# Mutating a helical minibinder against Tse2

The target is a bacterial Tse2 ADP-ribosyltransferase toxin domain-containing protein. Every structure and outcome here is computed, and none is measured.

Target sequence: MEPITLKDVFISMGELERYFDGVVPVNLWRGMNKKRNSALFDLIEHPFKMSSGKVRKPDLTIENGWVRVKHWPRGISTFDKPGIPSGKDWVHYKIPAGTRLPAGLAIVQDSYNESFGATHYTIAPAYDMPIANFRLLLASFAAEIERMAK

Starting design: NEEELSDDDIEQRVEDSQEMEDFKRLIKKNSEKLKNSNSPEEKERIKSFLKDIKEEFSKFLKELEASQ

A model of the two together, with the target as the first chain:
């Protein structure tokens, strides 16, 4: 029987220790580009051609308006250290450990990245959902992060 | 390189580096699990998963190569 939720996907892979819900498990940093006038968790939902001629890949798999948790990639990128991506046009916003994570969102621990000296974490939908629902959950989480910063 | 990397290119390079590490880890982990398994049923599940992830990794490598 196929997994129904992202948690079930991680159980089936023997990686439940890398799956988190309820609260942010460690301090995380989200890199945000100053030039793009973006919200904290802007999603790239569609591939697009960059000025270099290369294709920028979407942040997650969307099929017929639904986010699919079984497939790669799975959501919004963060790292457990600031400064990634590097450069003068990037600002890194801290997401403190213990911040409440809305129901319907999960955080998954990806691989340690030797090139950056940090572990990647993905903010992902906890189950298949309409893309509009995922956007609303991300907006709610961003509001919670702002509240905690006070 | 005759053209400076855009902010989108920089971000995509970070994502690509991360996907590379994730694929490598999953393939290594499951290859070791396959070698150590004593259950024919478990072996078949692992083989099927490895086939799927190796196909995705091959697509990823192809896309990465084409972008250079």
């Amino acid at each position: 029987m196929e997994p129904i939720t992202l948690k079930d996907v991680f159980i089936s892979m023997g990686e439940l220790e890398r799956y988190f819900d309820g609260v942010v498990p460690v301090n995380l940093w989200r890199g945000m580009n100053k030039k793009r006038n973006s919200a904290l968790f802007d999603l790239i939902e569609h591939p697009f051609k960059m000025s270099s001629g290369k294709v920028r890949k979407p942040d997650l798999t969307i099929e017929n308006g639904w986010v699919r948790v079984k497939h790669w990639p799975r959501g919004i990128s963060t790292f457990d250290k600031p400064g990634i991506p590097s450069g003068k046009d990037w600002v890194h916003y801290k997401i403190p450990a213990g911040t409440r994570l809305p129901a319907g969102l999960a955080i998954v621990q990806d691989s340690y990245n030797e090139s950056f000296g940090a572990t990647h974490y993905t903010i992902a939908p906890a189950y298949d959902m309409p893309i509009a629902n995922f956007r609303l959950l991300l907006a709610s989480f961003a509001a919670e992060i702002e509240r905690m910063a006070k | 390189n005759e053209e400076e990397l855009s902010d989108d290119d920089i971000e995509q390079r970070v994502e690509d580096s991360q996907e590379m590490e994730d694929f490598k880890r999953l393939i290594k982990k499951n290859s070791e699990k396959l070698k150590n398994s004593n259950s024919p049923e478990e072996k078949e599940r692992i083989k099927s998963f490895l086939k799927d992830i190796k196909e995705e990794f091959s697509k990823f490598l192809k896309e990465l190569e084409a972008s250079q």

The 68-residue binder lays its first helix across the target, from target Asn33 and Trp90, past target Phe116 and Ser111, to target Glu15. Its second helix touches target Met13 and Lys54. Each step is compared with the reference, the best design so far. Residues belong to the binder unless marked as the target's.

## Step 1: D7P

Problem: Is predicted binding gained or reduced with D7P?

Solution: Gained. Asp7, early in the first helix, hydrogen-bonds to target Asn33 but sits near the like charge of target Asp89. Pro7 packs against target Asn33, Arg36 and Trp90, and Ile10 settles against target Pro85 and Trp90. Less repulsion and better packing probably outweigh the lost bond. This becomes the reference.

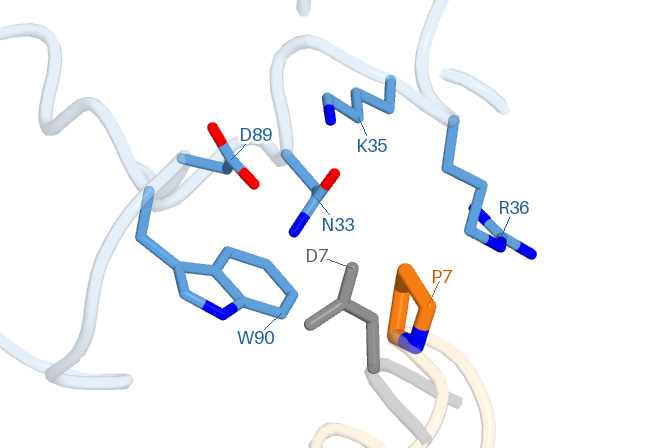
D7P near target Asn33, Arg36, Asp89 and Trp90, with the old side chain gray, the new one orange and target residues blue. The close-ups each come from a single predicted structure, whose polar contacts are dashed; the description keeps to bonds found in a majority of the models.

## Step 2: I10W

Problem: Does I10W leave modelled binding better or worse than the reference?

Solution: Neither; it looks about equal. Trp10 keeps the isoleucine's contacts and reaches target Ser86 and Phe116, but Asp8 and Gln12 lose interactions with target Arg56, perhaps cancelling the benefit. Ile10 stays.

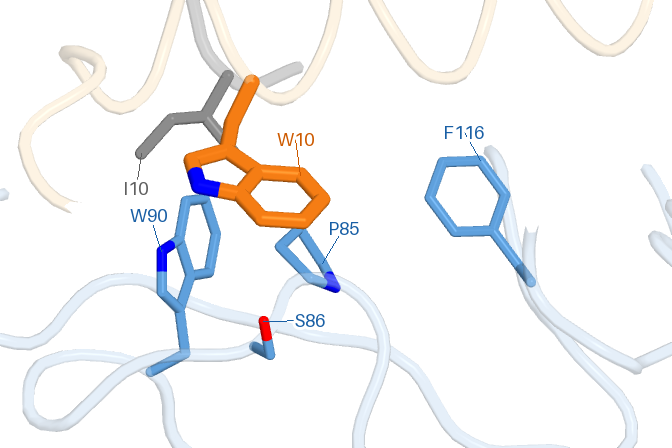
I10W beside target Pro85, Ser86, Trp90 and Phe116.

## Step 3: P7D/V14A/S31T

Problem: Is P7D/V14A/S31T expected to increase affinity?

Solution: No; a large decrease is expected. Asp7 brings negative charge back beside target Asp89. Val14 rests on target Phe79 and Phe116, whereas the smaller alanine reaches only the latter. Position 31 has no lasting contact either way. Undoing D7P probably hurts, and lost hydrophobic packing may add to it. The reference stands.

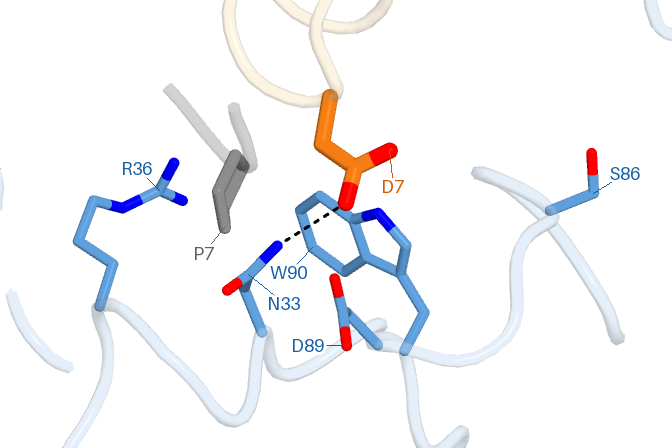
P7D among target Asn33, Arg36, Asp89 and Trp90.

## Step 4: I10G/Q12E/E21S

Problem: Does I10G/Q12E/E21S make this a weaker binder in the prediction?

Solution: Yes, weaker. Gly10 gives up packing on target Pro85 and Trp90, and glycine tends to loosen helices. Glu12 loses the glutamine's hydrogen bonds to target Arg56 and the target Lys57 backbone. Position 21 is marginal throughout. Either loss could be responsible, and the set is dropped.

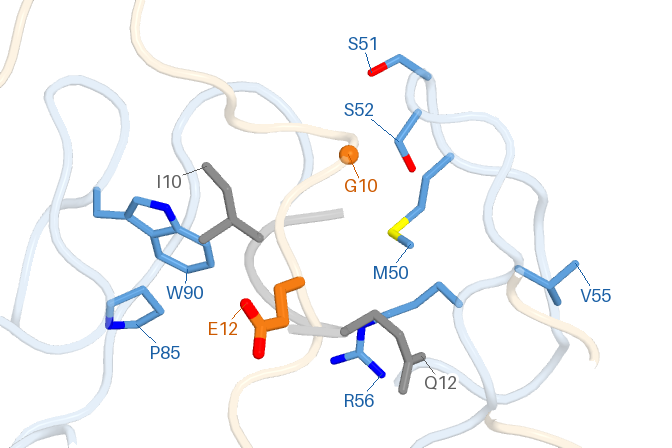
Q12E and I10G near target Met50, Arg56, Pro85 and Trp90.

## Step 5: E15K

Problem: Can you tell whether E15K improves predicted affinity?

Solution: Yes, it improves. Binder Glu15 faces the like charge of target Asp59. Lys15 forms a salt bridge there, packs on target Pro73, and hydrogen-bonds to target Ser77 and the target Gly75 backbone. Reversing the charge plausibly suits this acidic loop residue. The reference now carries D7P/E15K.

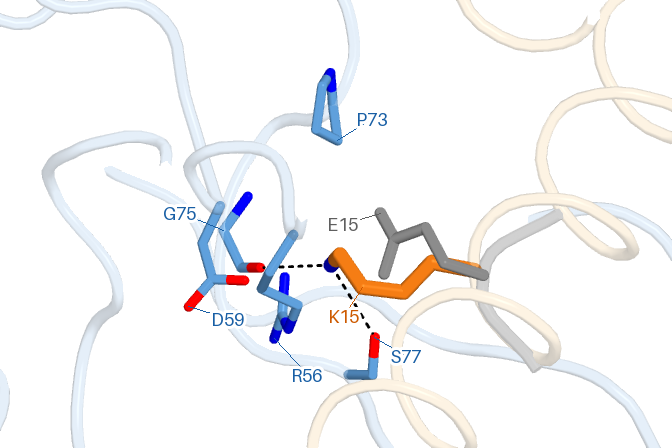
E15K with target Asp59, Pro73, Gly75 and Ser77.

## Step 6: E19I/R25D/F60Q

Problem: With E19I/R25D/F60Q, is computed binding gained or reduced?

Solution: Reduced. Ile19 touches target Pro73 as the glutamate does. Asp25 trades the arginine's salt bridge with target Glu15 for one with target Arg18, while Leu26 and Lys29 lose contacts nearby. Position 60 only grazes target Lys57 either way. No single cause can be assigned, and the reference stands.

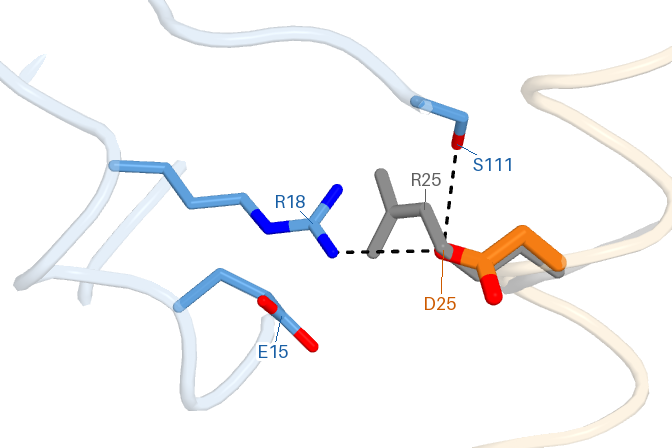
R25D near target Glu15, Arg18 and Ser111.

## Step 7: F60H

Problem: Is modelled binding better or worse after F60H?

Solution: Worse. Both rings, on the second helix, merely brush target Lys57, though Lys15 and Glu19 slip off target Pro73. Direct contacts explain little; Phe60 may support the binder's own fold, which would also fit the previous step. It stays.

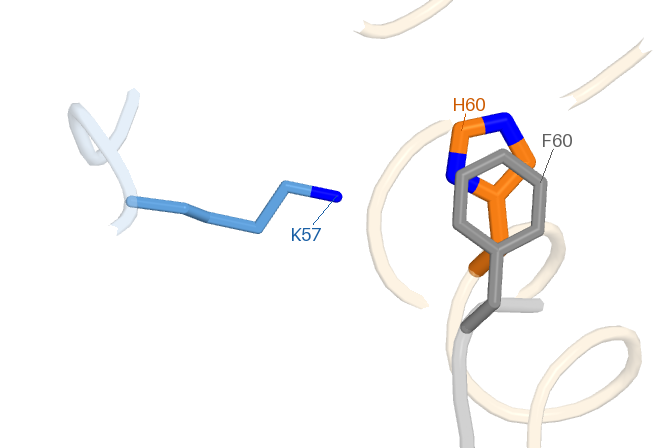
F60H near target Lys57.

## Step 8: R13D/D22N/L26K

Problem: Should we expect higher affinity from R13D/D22N/L26K?

Solution: No; little change is expected. Asp13 turns repulsion from target Lys54 into a salt bridge. Asn22 removes a like charge near target Asp110 and still bonds to target Ser111. Lys26, however, abandons the leucine's packing on target Met13, Glu15 and Trp72. These effects may cancel, and none of the mutations is kept.

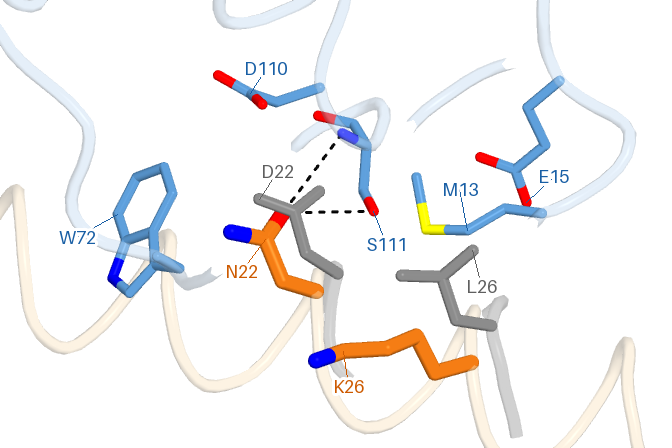
D22N and L26K near target Met13, Trp72, Asp110 and Ser111.

## Step 9: I10Q

Problem: Is the binder predicted to be weaker with I10Q?

Solution: No, binding is essentially unchanged. Gln10 loses target Pro85 but packs against and hydrogen-bonds to target Trp90. This site apparently accepts a polar side chain that still reaches the ring. Ile10 remains.

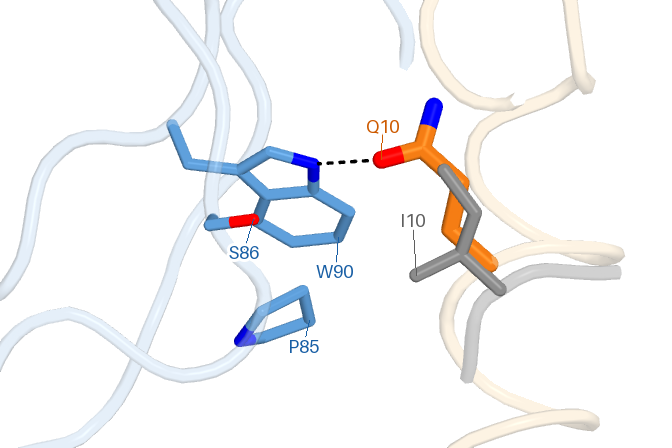
I10Q beside target Pro85, Ser86 and Trp90.

## Step 10: K33R

Problem: Would you say K33R improves computed affinity?

Solution: No, it is steady. Lys33 only skims target Gly14. Arg33 hydrogen-bonds to the target Met13 backbone, as Asn30 now does too, but this seems insufficient. The reference is unchanged.

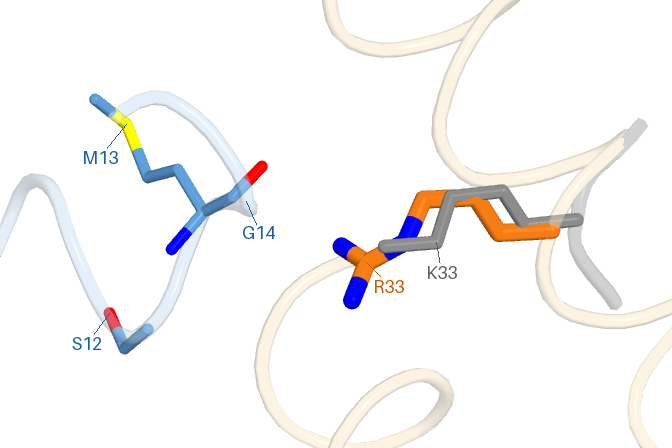
K33R near target Ser12, Met13 and Gly14.

## Step 11: E19V

Problem: Is predicted binding gained or reduced with E19V?

Solution: Neither. Val19 keeps contact with target Pro73 and adds target Trp72, while Lys15 loses packing on target Asp59. The extra hydrophobic contact brings no evident net benefit, so Glu19 stays.

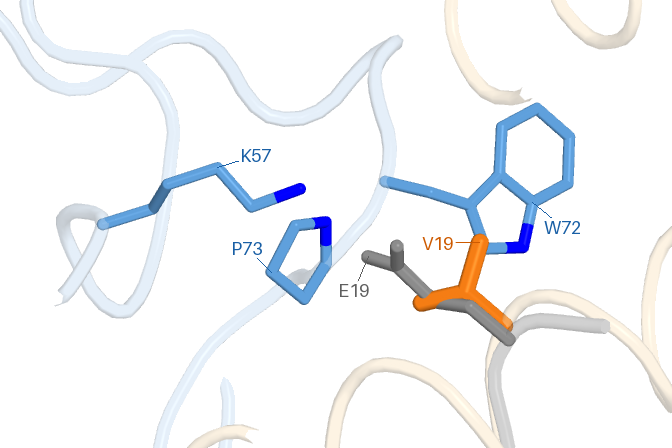
E19V near target Lys57, Trp72 and Pro73.

## Step 12: R25K

Problem: Does R25K leave modelled binding better or worse?

Solution: Neither; it is about equal. Arg25 bonds to target Glu15 and Ser111 but lies near positive target Arg18. Lys25 instead bonds to the target Tyr112 backbone, and Lys33 pairs with target Glu15, possibly compensating. Arg25 is retained.

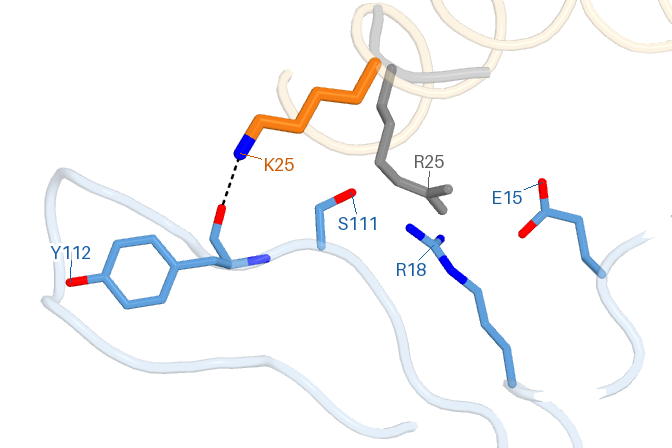
R25K with target Glu15, Arg18, Ser111 and Tyr112.

## Step 13: E11K/L26M/K29T

Problem: Is E11K/L26M/K29T expected to raise affinity?

Solution: No; no clear change is expected. Lys11 swaps a salt bridge with target Arg56 for a hydrogen bond to the target Gly31 backbone. Met26 holds only target Trp72, and Thr29 gives up bonds to target Gly14 and Glu15. The contacts do not explain why these losses cost so little. The reference stands.

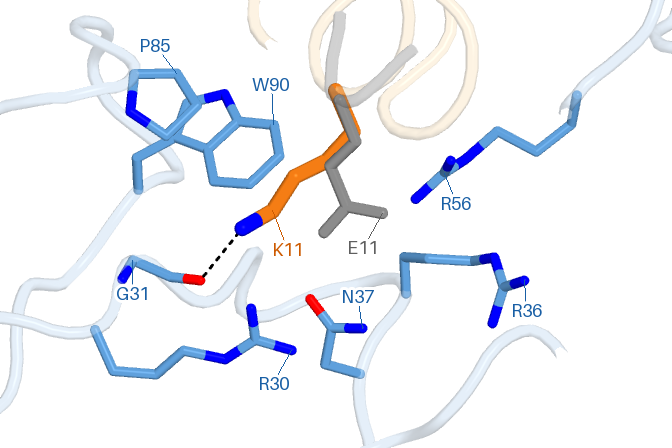
E11K near target Arg30, Gly31, Arg56 and Trp90.

## Step 14: E19D

Problem: Does E19D weaken predicted binding?

Solution: No, it is about the same. The shorter Asp19 leaves target Pro73 and finds no stable partner. Together with E19V, this suggests position 19 contributes little. Glu19 remains.

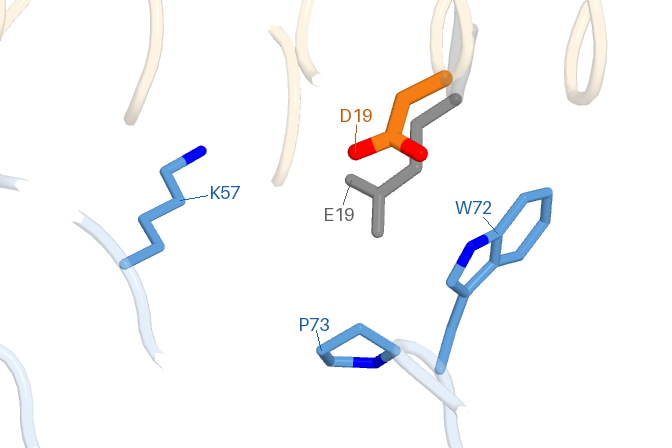
E19D near target Lys57, Trp72 and Pro73.

## Step 15: E11R

Problem: Can you tell whether modelled affinity improves with E11R?

Solution: No, it holds steady. Arg11 loses the glutamate's salt bridge and sits near positive target Arg30 and Arg56, yet bonds to the target Gly31 backbone. Glutamate, lysine and arginine all pack on target Trp90, which may matter more than charge. The reference is kept.

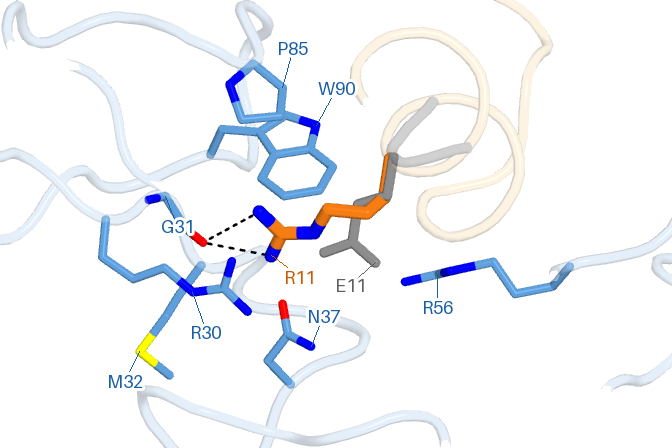
E11R near target Arg30, Gly31, Arg56 and Trp90.

## Step 16: N30Q/K33R/F49L

Problem: Is computed binding gained or reduced with N30Q/K33R/F49L?

Solution: Gained. Asn30 and Lys33 hardly reach the target, whereas Gln30 and Arg33 both pack on target Met13 and hydrogen-bond to its backbone. Arg33 also bonds to the target Ser12 backbone, and Leu49 preserves the phenylalanine's contact with target Met13. Since K33R alone is neutral, the gain probably needs one or both accompanying mutations. This becomes the reference.

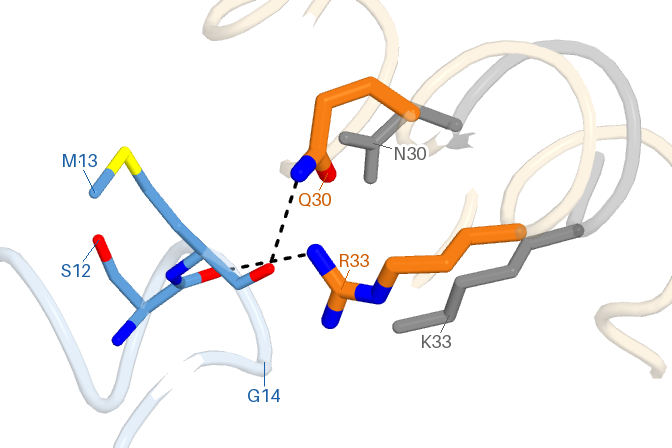
K33R and N30Q beside target Ser12, Met13 and Gly14.

## The resulting design

The best design carries D7P/E15K/N30Q/K33R/F49L and is predicted to bind far better than the start, with a confidently modelled interface.

Final sequence: NEEELSPDDIEQRVKDSQEMEDFKRLIKKQSERLKNSNSPEEKERIKSLLKDIKEEFSKFLKELEASQ

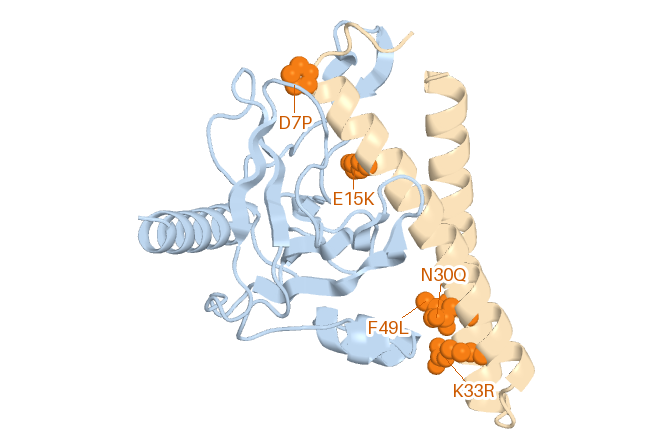
The final complex, with the target pale blue, the binder pale orange and side chains that differ from the start as orange spheres.

## What this target wants

The predictions favor proline at position 7, a substantial side chain at 10 against target Trp90, and lysine at 15. The Lys15 salt bridge is absent from the final model, so removing the glutamate's repulsion may be what counts.

Along the first helix, the favored design keeps hydrophobic Val14 on target Phe79 and Phe116, and polar Gln12, Gln18 and Asp22 bonding to target Lys57, Asn113 and Ser111, respectively. Long, hydrogen-bonding side chains at 30 and 33, with Leu49, gather around target Met13. Positions 11, 19 and 25 tolerate some variation.

The predictions argue against acidic residues at 7 and 15 and polar replacements for Phe60. Shrinking positions 10 or 14 and acidifying 12 or 25 are also suspect, though these appear only in combinations.